# Designing a nanobody against a bacterial EIIA domain

The surface covered by this nanobody is a patch of helices, loops and a little strand, where hydrophobic side chains lie among histidines and charged residues. It belongs to the PTS EIIA type-2 domain of the multiphosphoryl transfer protein from Haemophilus influenzae. All structures and outcomes here are a model's predictions, plausible but untested by experiment.

Target sequence: LELSESNIHLNANAIDKQQAIEMAVSALVQAGNVENGYLQGMLARELQTSTFLGNGIAIPHGTLDTRLMVKKTGVQVFQFPQGIEWGEGNIAYVVIGIAARSDEHLSLLRQLTHVLSDEDTAAKLAKITDVAEFCAILMGE

Starting nanobody: QLQLVESGGGLVQAGGSMRLSCAASRNIINVLMGWHRQAPGKQRELVAKILDDDPNYADSVKGRFTISRDNTKNTVYLQMNSLKVEDTAVYYCAALDLWEIRFYWGQGTQVTVSS

Computed backbone of the complex, before any changes:
């Protein structure tokens, strides 16, 4: 996983899940990770089943069909300190928009899941104010 | 499709031990496996989860419960020691398939801890 401070957006605000997803896709498009049509894929995927991972973290991503729109594997991370309703009473404080080419998909998700499945680590990410520290924790450093 | 079948639940006295099993219908190498529970009148809560050899536990069960897996049998286990009446719940096996990022749930197995 390659991650820089430009991919991390601390202290963000969104009114609902749809806006949070729109922000994530806009950042993925601007970073060159995905084509413009990826938004519909991410929204469609979220309607199939929730992308809430647990521990206050959501990992929205596109459908299998829209992986063809992925130009470069990457993530865009948004911290929402006030929380975003993610369905079924779940609140997301960290939203990680994911774009992965098919051959990099599992490696990226395995790394993120190892880091984010730790409850103490997830709680720290929701409250960190230092983007470099946030980045180091996600990288597993 | 991933099917999950739990077994091993039942009645046990406080302080006792019990082992739950969850058999998956296909390999679980790229699957985050876990156990959740739902006590009467409460919300379903995470108990333990495991990816590869890296387990994670809820605070309420740390030191008493151990999650493990056997990839050759496509099976995940929950060893529950020093059981308390508060551990009484329906226990559900859960799986997150990392390839499709889709949750799957078992039917649940009742664990009853009597004083």
């Amino acid at each position: 996983l390659e991650l820089s401070e430009s991919n991390i957006h601390l202290n963000a605000n969104a009114i609902d899940k749809q806006q949070a997803i729109e922000m994530a896709v806009s950042a993925l498009v601007q970073a060159g990770n995905v084509e413009n049509g990826y938004l519909q894929g991410m929204l469609a995927r979220e309607l199939q089943t929730s992308t809430f991972l647990g521990n206050g973290i959501a990992i929205p991503h596109g459908t299998l069909d829209t992986r063809l729109m992925v130009k470069k594997t990457g993530v865009q991370v948004f911290q929402f300190p006030q929380g975003i309703e993610w369905g079924e009473g779940n609140i997301a404080y960290v939203v990680i928009g994911i774009a992965a080419r098919s051959d990099e998909h599992l490696s990226l998700l395995r790394q993120l899941t190892h880091v984010l499945s730790d409850e103490d680590t997830a709680a720290k990410l929701a409250k960190i104010t230092d983007v470099a520290e946030f980045c180091a924790i996600l990288m597993g450093e | 499709q991933l099917q999950l079948v739990e077994s091993g639940g039942g009645l046990v006295q406080a302080g006792g031990s019990m082992r739950l099993s969850c058999a998956a219908s296909r390999n679980i190498i790229n699957v985050l496996m876990g156990w959740h529970r739902q006590a009467p009148g409460k919300q379903r809560e995470l108990v333990a989860k495991i990816l590869d050899d890296d387990p994670n536990y809820a605070d309420s069960v740390k030191g008493r419960f151990t999650i493990s897996r056997d990839n050759t049998k496509n099976t995940v286990y929950l060893q529950m020691n020093s059981l308390k009446v508060e551990d009484t719940a329906v226990y559900y096996c859960a799986a997150l398939d990392l390839w499709e990022i889709r949750f799957y749930w078992g039917q649940g197995t009742q664990v009853t801890v009597s004083s």

Residues are numbered sequentially along each chain, not by an antibody scheme. Every substitution was made in the binder, on the best design so far, and CDR1 to CDR3 are its binding loops.

Step 1. D54L replaced a CDR2 aspartate whose contacts were unknown, because the starting design could not be placed reliably on the target. Incorporating it was predicted to reduce affinity, though with some doubt. The placement stayed uncertain and offered no explanation.

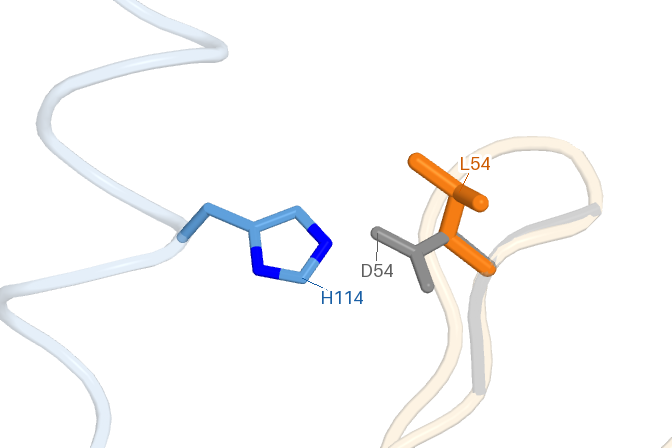
D54L near target His114, with the old binder overlaid on the new pose; the old side chain is gray, the new one orange and the target blue. These views use one predicted model apiece and draw its polar contacts as dashes; the text counts only contacts that most of the models share.

Step 2. N56Y put an aromatic ring in place of a CDR2 asparagine, also without known contacts. It yielded a binder expected to grip about as firmly as the start. No clear pose emerged, and the substitution was dropped.

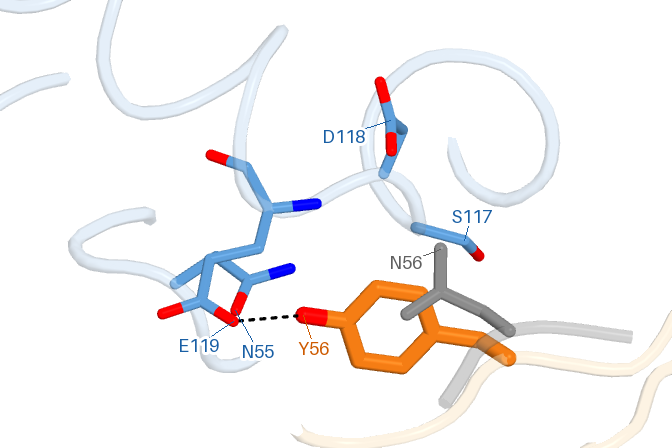
N56Y with target Asn55, Ser117, Asp118 and Glu119.

Step 3. F103Y added a hydroxyl to a CDR3 phenylalanine whose partners were unknown. The model judged it an improvement, and it was carried forward. The binder now had a defined pose, with Tyr103 hydrogen-bonded to the backbone of target Leu53. Phenylalanine's side chain cannot make that bond, so the hydroxyl probably helped anchor the loop.

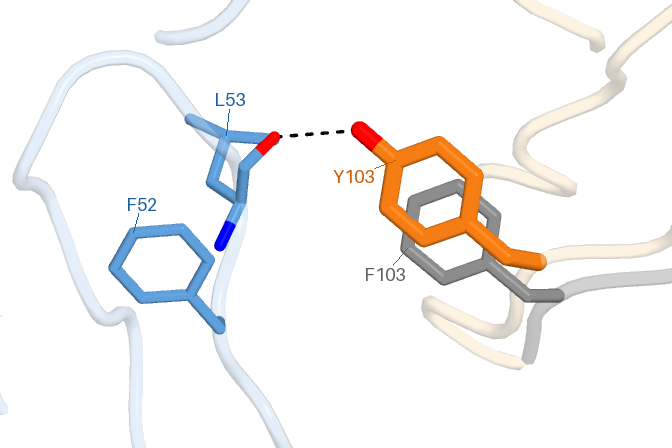
F103Y beside target Phe52 and Leu53.

Step 4. L32N/L51N/I101N made a hydrophobic residue polar in each loop. Leu32 had rested on target Thr113, Leu51 on Arg110, Thr113 and His114, and Ile101 on Ile59, His61, His105 and Leu109. The variant was predicted to bind far less strongly than the best design so far. Its pose became uncertain, plausibly through lost nonpolar packing, though the three effects could not be separated.

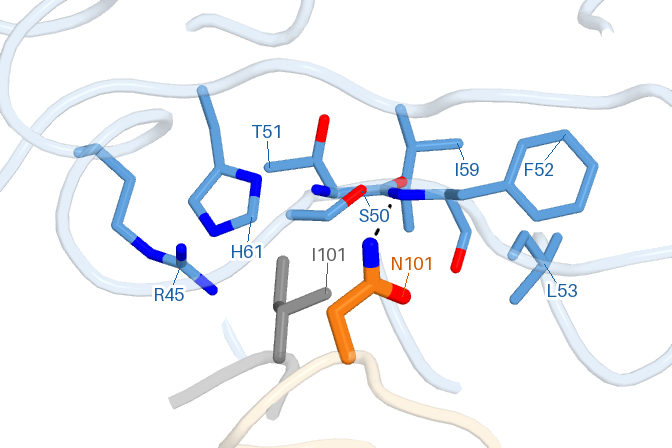
I101N with target residues including Arg45, Ile59 and His61.

Step 5. N56D placed a negative charge where Asn56 lay against target Ser117. In predicted binding, the advantage went to the best design so far. The variant had no dependable pose, and repulsion from target Asp118 and Glu119 is one possible cause.

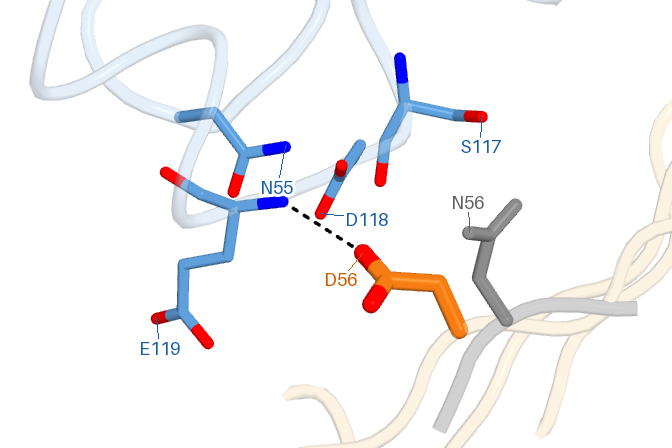
N56D with target Asn55, Ser117, Asp118 and Glu119.

Step 6. L32V/D54E/Y103W changed the residues that met target Thr113, His114 and Leu53, respectively. Computed affinity was essentially unaltered, and the set was not kept. Val32 only grazed Thr113, Glu54 preserved the hydrogen bond to His114, and Trp103 bonded to the backbone of target Phe52 instead. Retaining an acid at 54 and an aromatic donor at 103 may explain the tolerance.

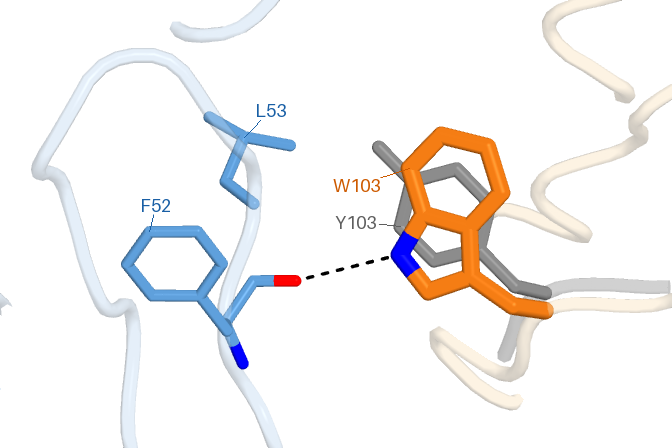
Y103W beside target Phe52 and Leu53.

Step 7. D54N neutralized the aspartate that lay against target His114 and hydrogen-bonded to it. Incorporating it was predicted to reduce affinity sharply. The binder could no longer be placed, suggesting that a carboxylate suits this histidine much better than a similarly sized amide.

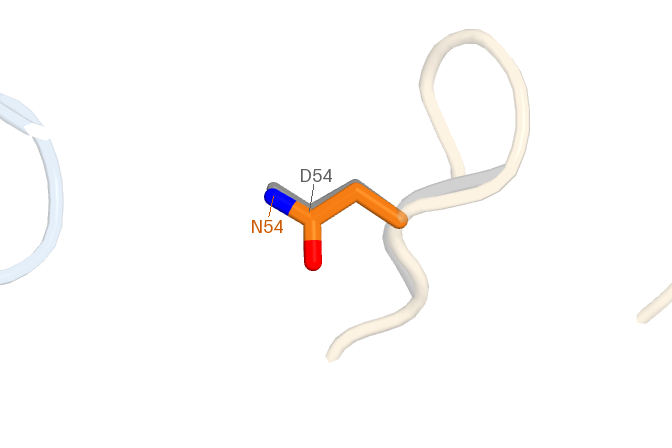
D54N with the old binder overlaid on the new pose and no target residue close enough to draw.

Step 8. N56H introduced an imidazole ring at the contact with target Ser117. It yielded a binder predicted to grip far more firmly, which became the best design so far. His56 reached both Ser117 and Asp118, while binder Leu98 gained packing on target Leu109. The ring may cover more of this acidic edge without bringing a negative charge.

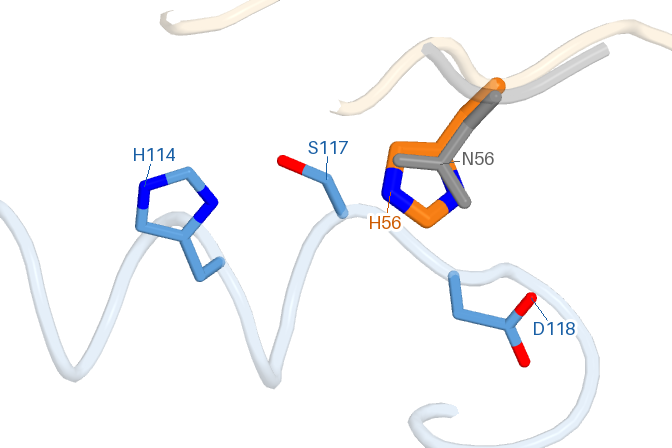
N56H with target His114, Ser117 and Asp118.

Step 9. H56T/L98N/Y103L replaced that histidine, the CDR3 leucine lying on target Leu109 and Arg110, and the tyrosine bonded to target Leu53. The prediction was a major setback. No reliable pose remained, perhaps because separate parts of the interface were disturbed together.

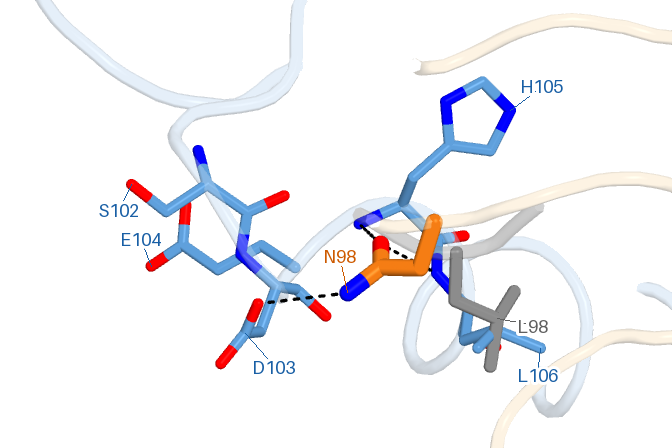
L98N near target Ser102 through Leu106, with the old binder overlaid on the new pose.

Step 10. N30D charged a CDR1 asparagine that touched target Leu106 and hydrogen-bonded to Arg110. The variant was modelled as binding less strongly. Asp30 formed a salt bridge with Arg110, but binder Leu98 lost its contacts with target His105 and Leu109, and Trp99 its bond to target Arg67. The cost in CDR3 may have outweighed the new charge pair.

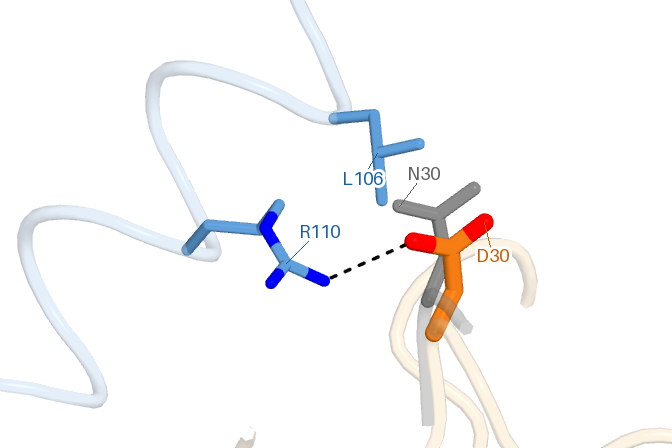
N30D with target Leu106 and Arg110.

Step 11. L32I/W99E/R102K altered Leu32, on target Thr113, and two CDR3 residues: Trp99, on target Ser102, His105 and Leu106, and Arg102, which brushed target Arg45. The computed comparison heavily favored the best design so far. The pose was unresolved. Glutamate may suit the tryptophan's partly nonpolar site poorly, but it was not tested alone.

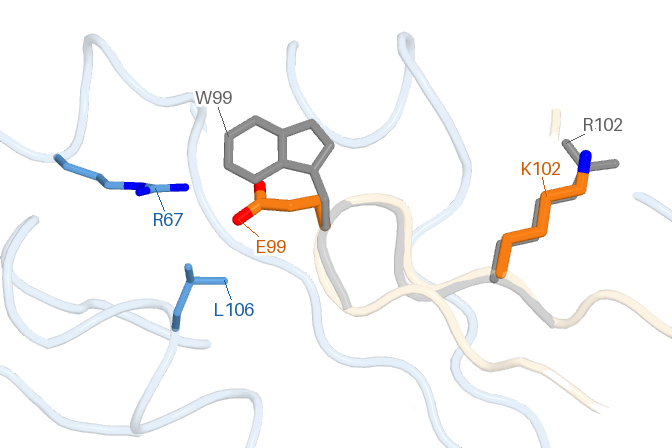
W99E/R102K near target Arg67 and Leu106, with the old binder overlaid on the new pose.

Step 12. W99L shrank the same tryptophan, which also made backbone hydrogen bonds to target Arg67 and His105. Predicted affinity was compromised. Leu99 merely skimmed target Arg45, and binder Leu32 and His56 lost their packing on Thr113 and Ser117. Fresh contacts elsewhere suggest that the binder had shifted.

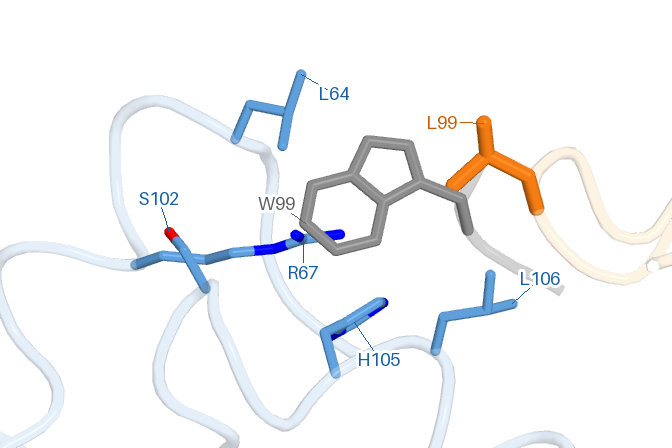
W99L with target Leu64, Arg67, Ser102, His105 and Leu106.

Step 13. L32I/H56K/W99E changed the contact with target Thr113 and put charges where His56 met target Ser117 and Asp118 and where Trp99 met His105 and Leu106. Incorporating the set was expected to reduce affinity greatly. There was no trustworthy pose to interpret, although losing both rings could have cost packing.

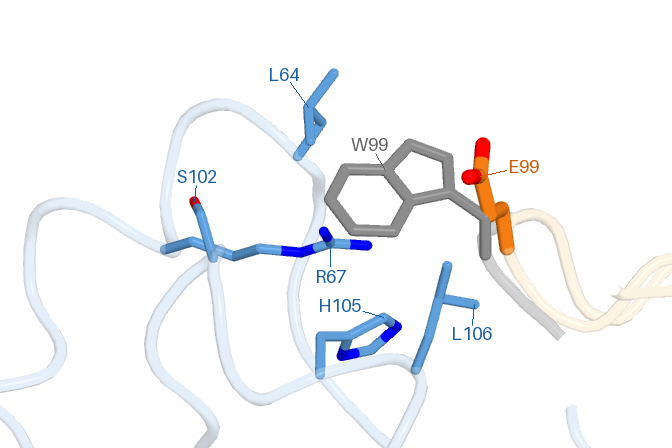
W99E with target Leu64, Arg67, Ser102, His105 and Leu106.

Step 14. H56Q/L98V/E100D removed the ring beside target Ser117, shortened the leucine on target Leu109 and Arg110, and trimmed a CDR3 glutamate that scarcely reached target Arg45 and His61. The resulting binder had a far weaker predicted grip. It could not be positioned, possibly because shorter side chains no longer filled the interface.

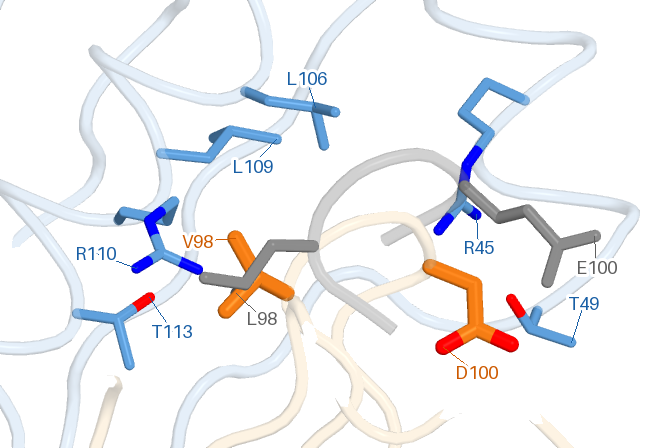
L98V/E100D with target residues including Arg45, Leu109 and Arg110.

Step 15. L51N, alone this time, changed the CDR2 leucine resting on target Thr113 and His114. It was a large predicted setback. The pose became uncertain, and since asparagine is close to leucine in size, nonpolar character is probably what this helix face needs.

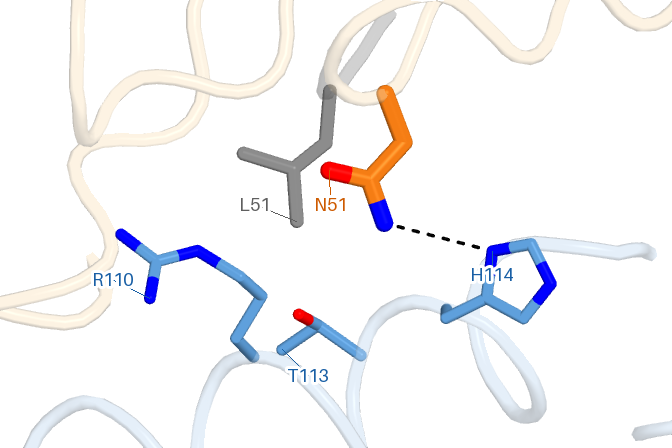
L51N with target Arg110, Thr113 and His114.

Step 16. H56Y enlarged the ring against target Ser117 and Asp118. The variant was predicted to bind less strongly than the best design so far. Tyr56 kept that packing and added hydrogen bonds to target His114, so the contacts do not explain the loss.

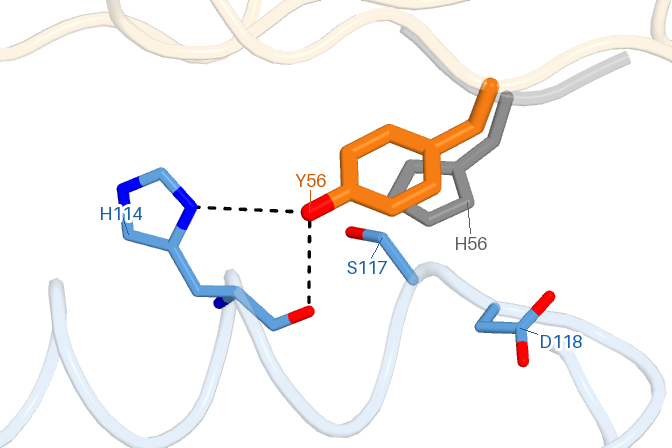
H56Y with target His114, Ser117 and Asp118.

Step 17. L32A/W99L/R102K reduced the side chains on target Thr113, on Ser102, His105 and Leu106, and near Arg45, respectively. In predicted binding, the advantage went to the variant, and all three substitutions were kept. Ala32 and Lys102 made only glancing contacts, while Leu99 settled on target Asp103 and Leu106 and retained the backbone bond to His105. Binder Leu98 gained target Leu106, and Ile101 gained Ile98 and a backbone bond to His61. Because W99L alone had been unfavorable, one or both companions may have let CDR3 seat differently.

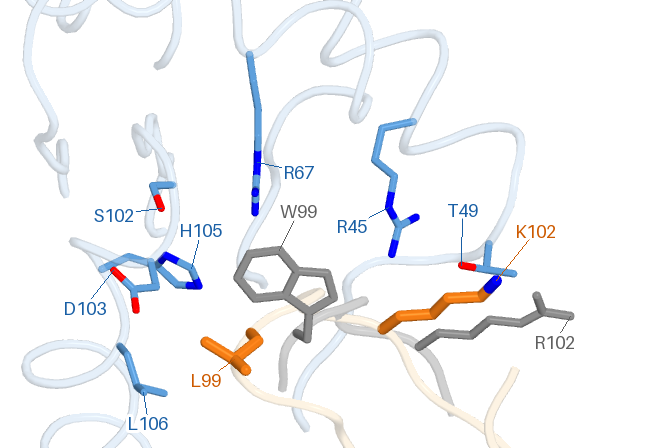
W99L/R102K with target residues including Arg45, Asp103, His105 and Leu106.

Step 18. L51E put an acid in place of the leucine covering target Arg110, Thr113 and His114. Modelled affinity was severely compromised. No clear pose survived despite the nearby arginine, which again points to a need for nonpolar packing here.

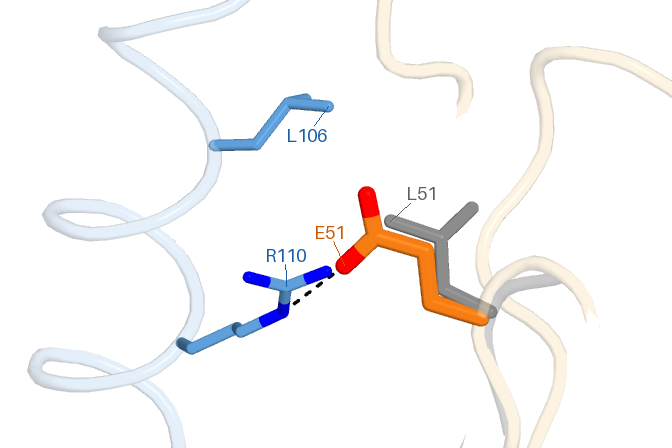
L51E near target Leu106 and Arg110, with the old binder overlaid on the new pose.

Step 19. Y103M replaced the tyrosine that now both leaned on target Leu53 and bonded to its backbone. Incorporating it was predicted to reduce affinity steeply. Met103 only brushed target Phe52, CDR1 lost contacts, and binder framework residues Gln43 and Arg44 met target Gly89 and Glu88. Without the aromatic donor, the binder apparently changed orientation.

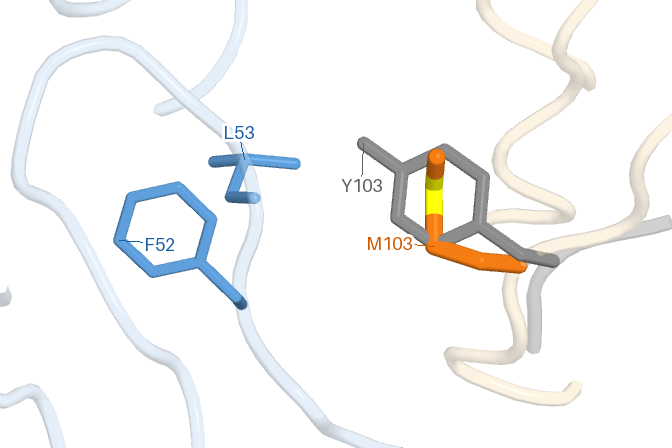
Y103M beside target Phe52 and Leu53.

The best design overall came from step 17 and carried L32A/N56H/W99L/R102K/F103Y. It was predicted to bind far better than the start, with a confidently modelled interface.

Final nanobody: QLQLVESGGGLVQAGGSMRLSCAASRNIINVAMGWHRQAPGKQRELVAKILDDDPHYADSVKGRFTISRDNTKNTVYLQMNSLKVEDTAVYYCAALDLLEIKYYWGQGTQVTVSS

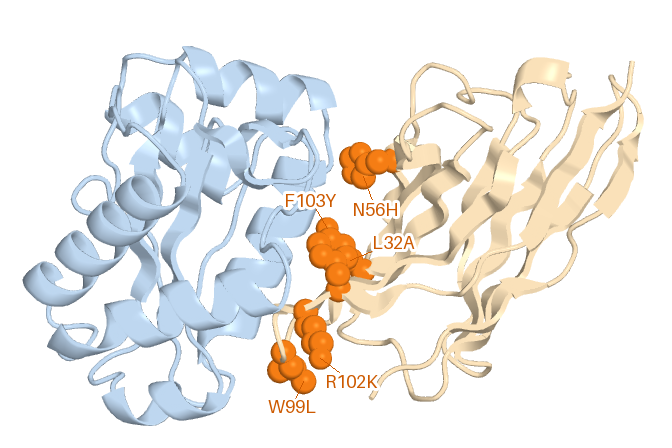
The final complex, with the target pale blue, the binder pale orange and the side chains that differ from the start as orange spheres.

For this target, the predictions favor a hydrophobic center. Binder Leu51 covers target Arg110, Thr113 and His114, Leu98 and Leu99 gather around target Leu106, and Ile101 reaches target Ile59, Ile98 and Leu109, with CDR3 backbone hydrogen bonds alongside. The evidence is firmest for Leu51, since positions 98 and 101 were changed only in combinations, and Leu99 was favored only together with Ala32 and Lys102.

Around that center, they favor specific polar groups on the binder: an aromatic hydrogen-bond donor at 103 for the target backbone near Leu53, an acid at 54 for target His114, histidine at 56 for target Ser117 and Asp118, and neutral asparagine at 30 for target Arg110. They argue against a polar residue at 51, a neutral one at 54, aspartate at 30 or 56, and methionine at 103. They also caution against judging a substitution by an added salt bridge or hydrogen bond, since each appeared in a design predicted to bind less well.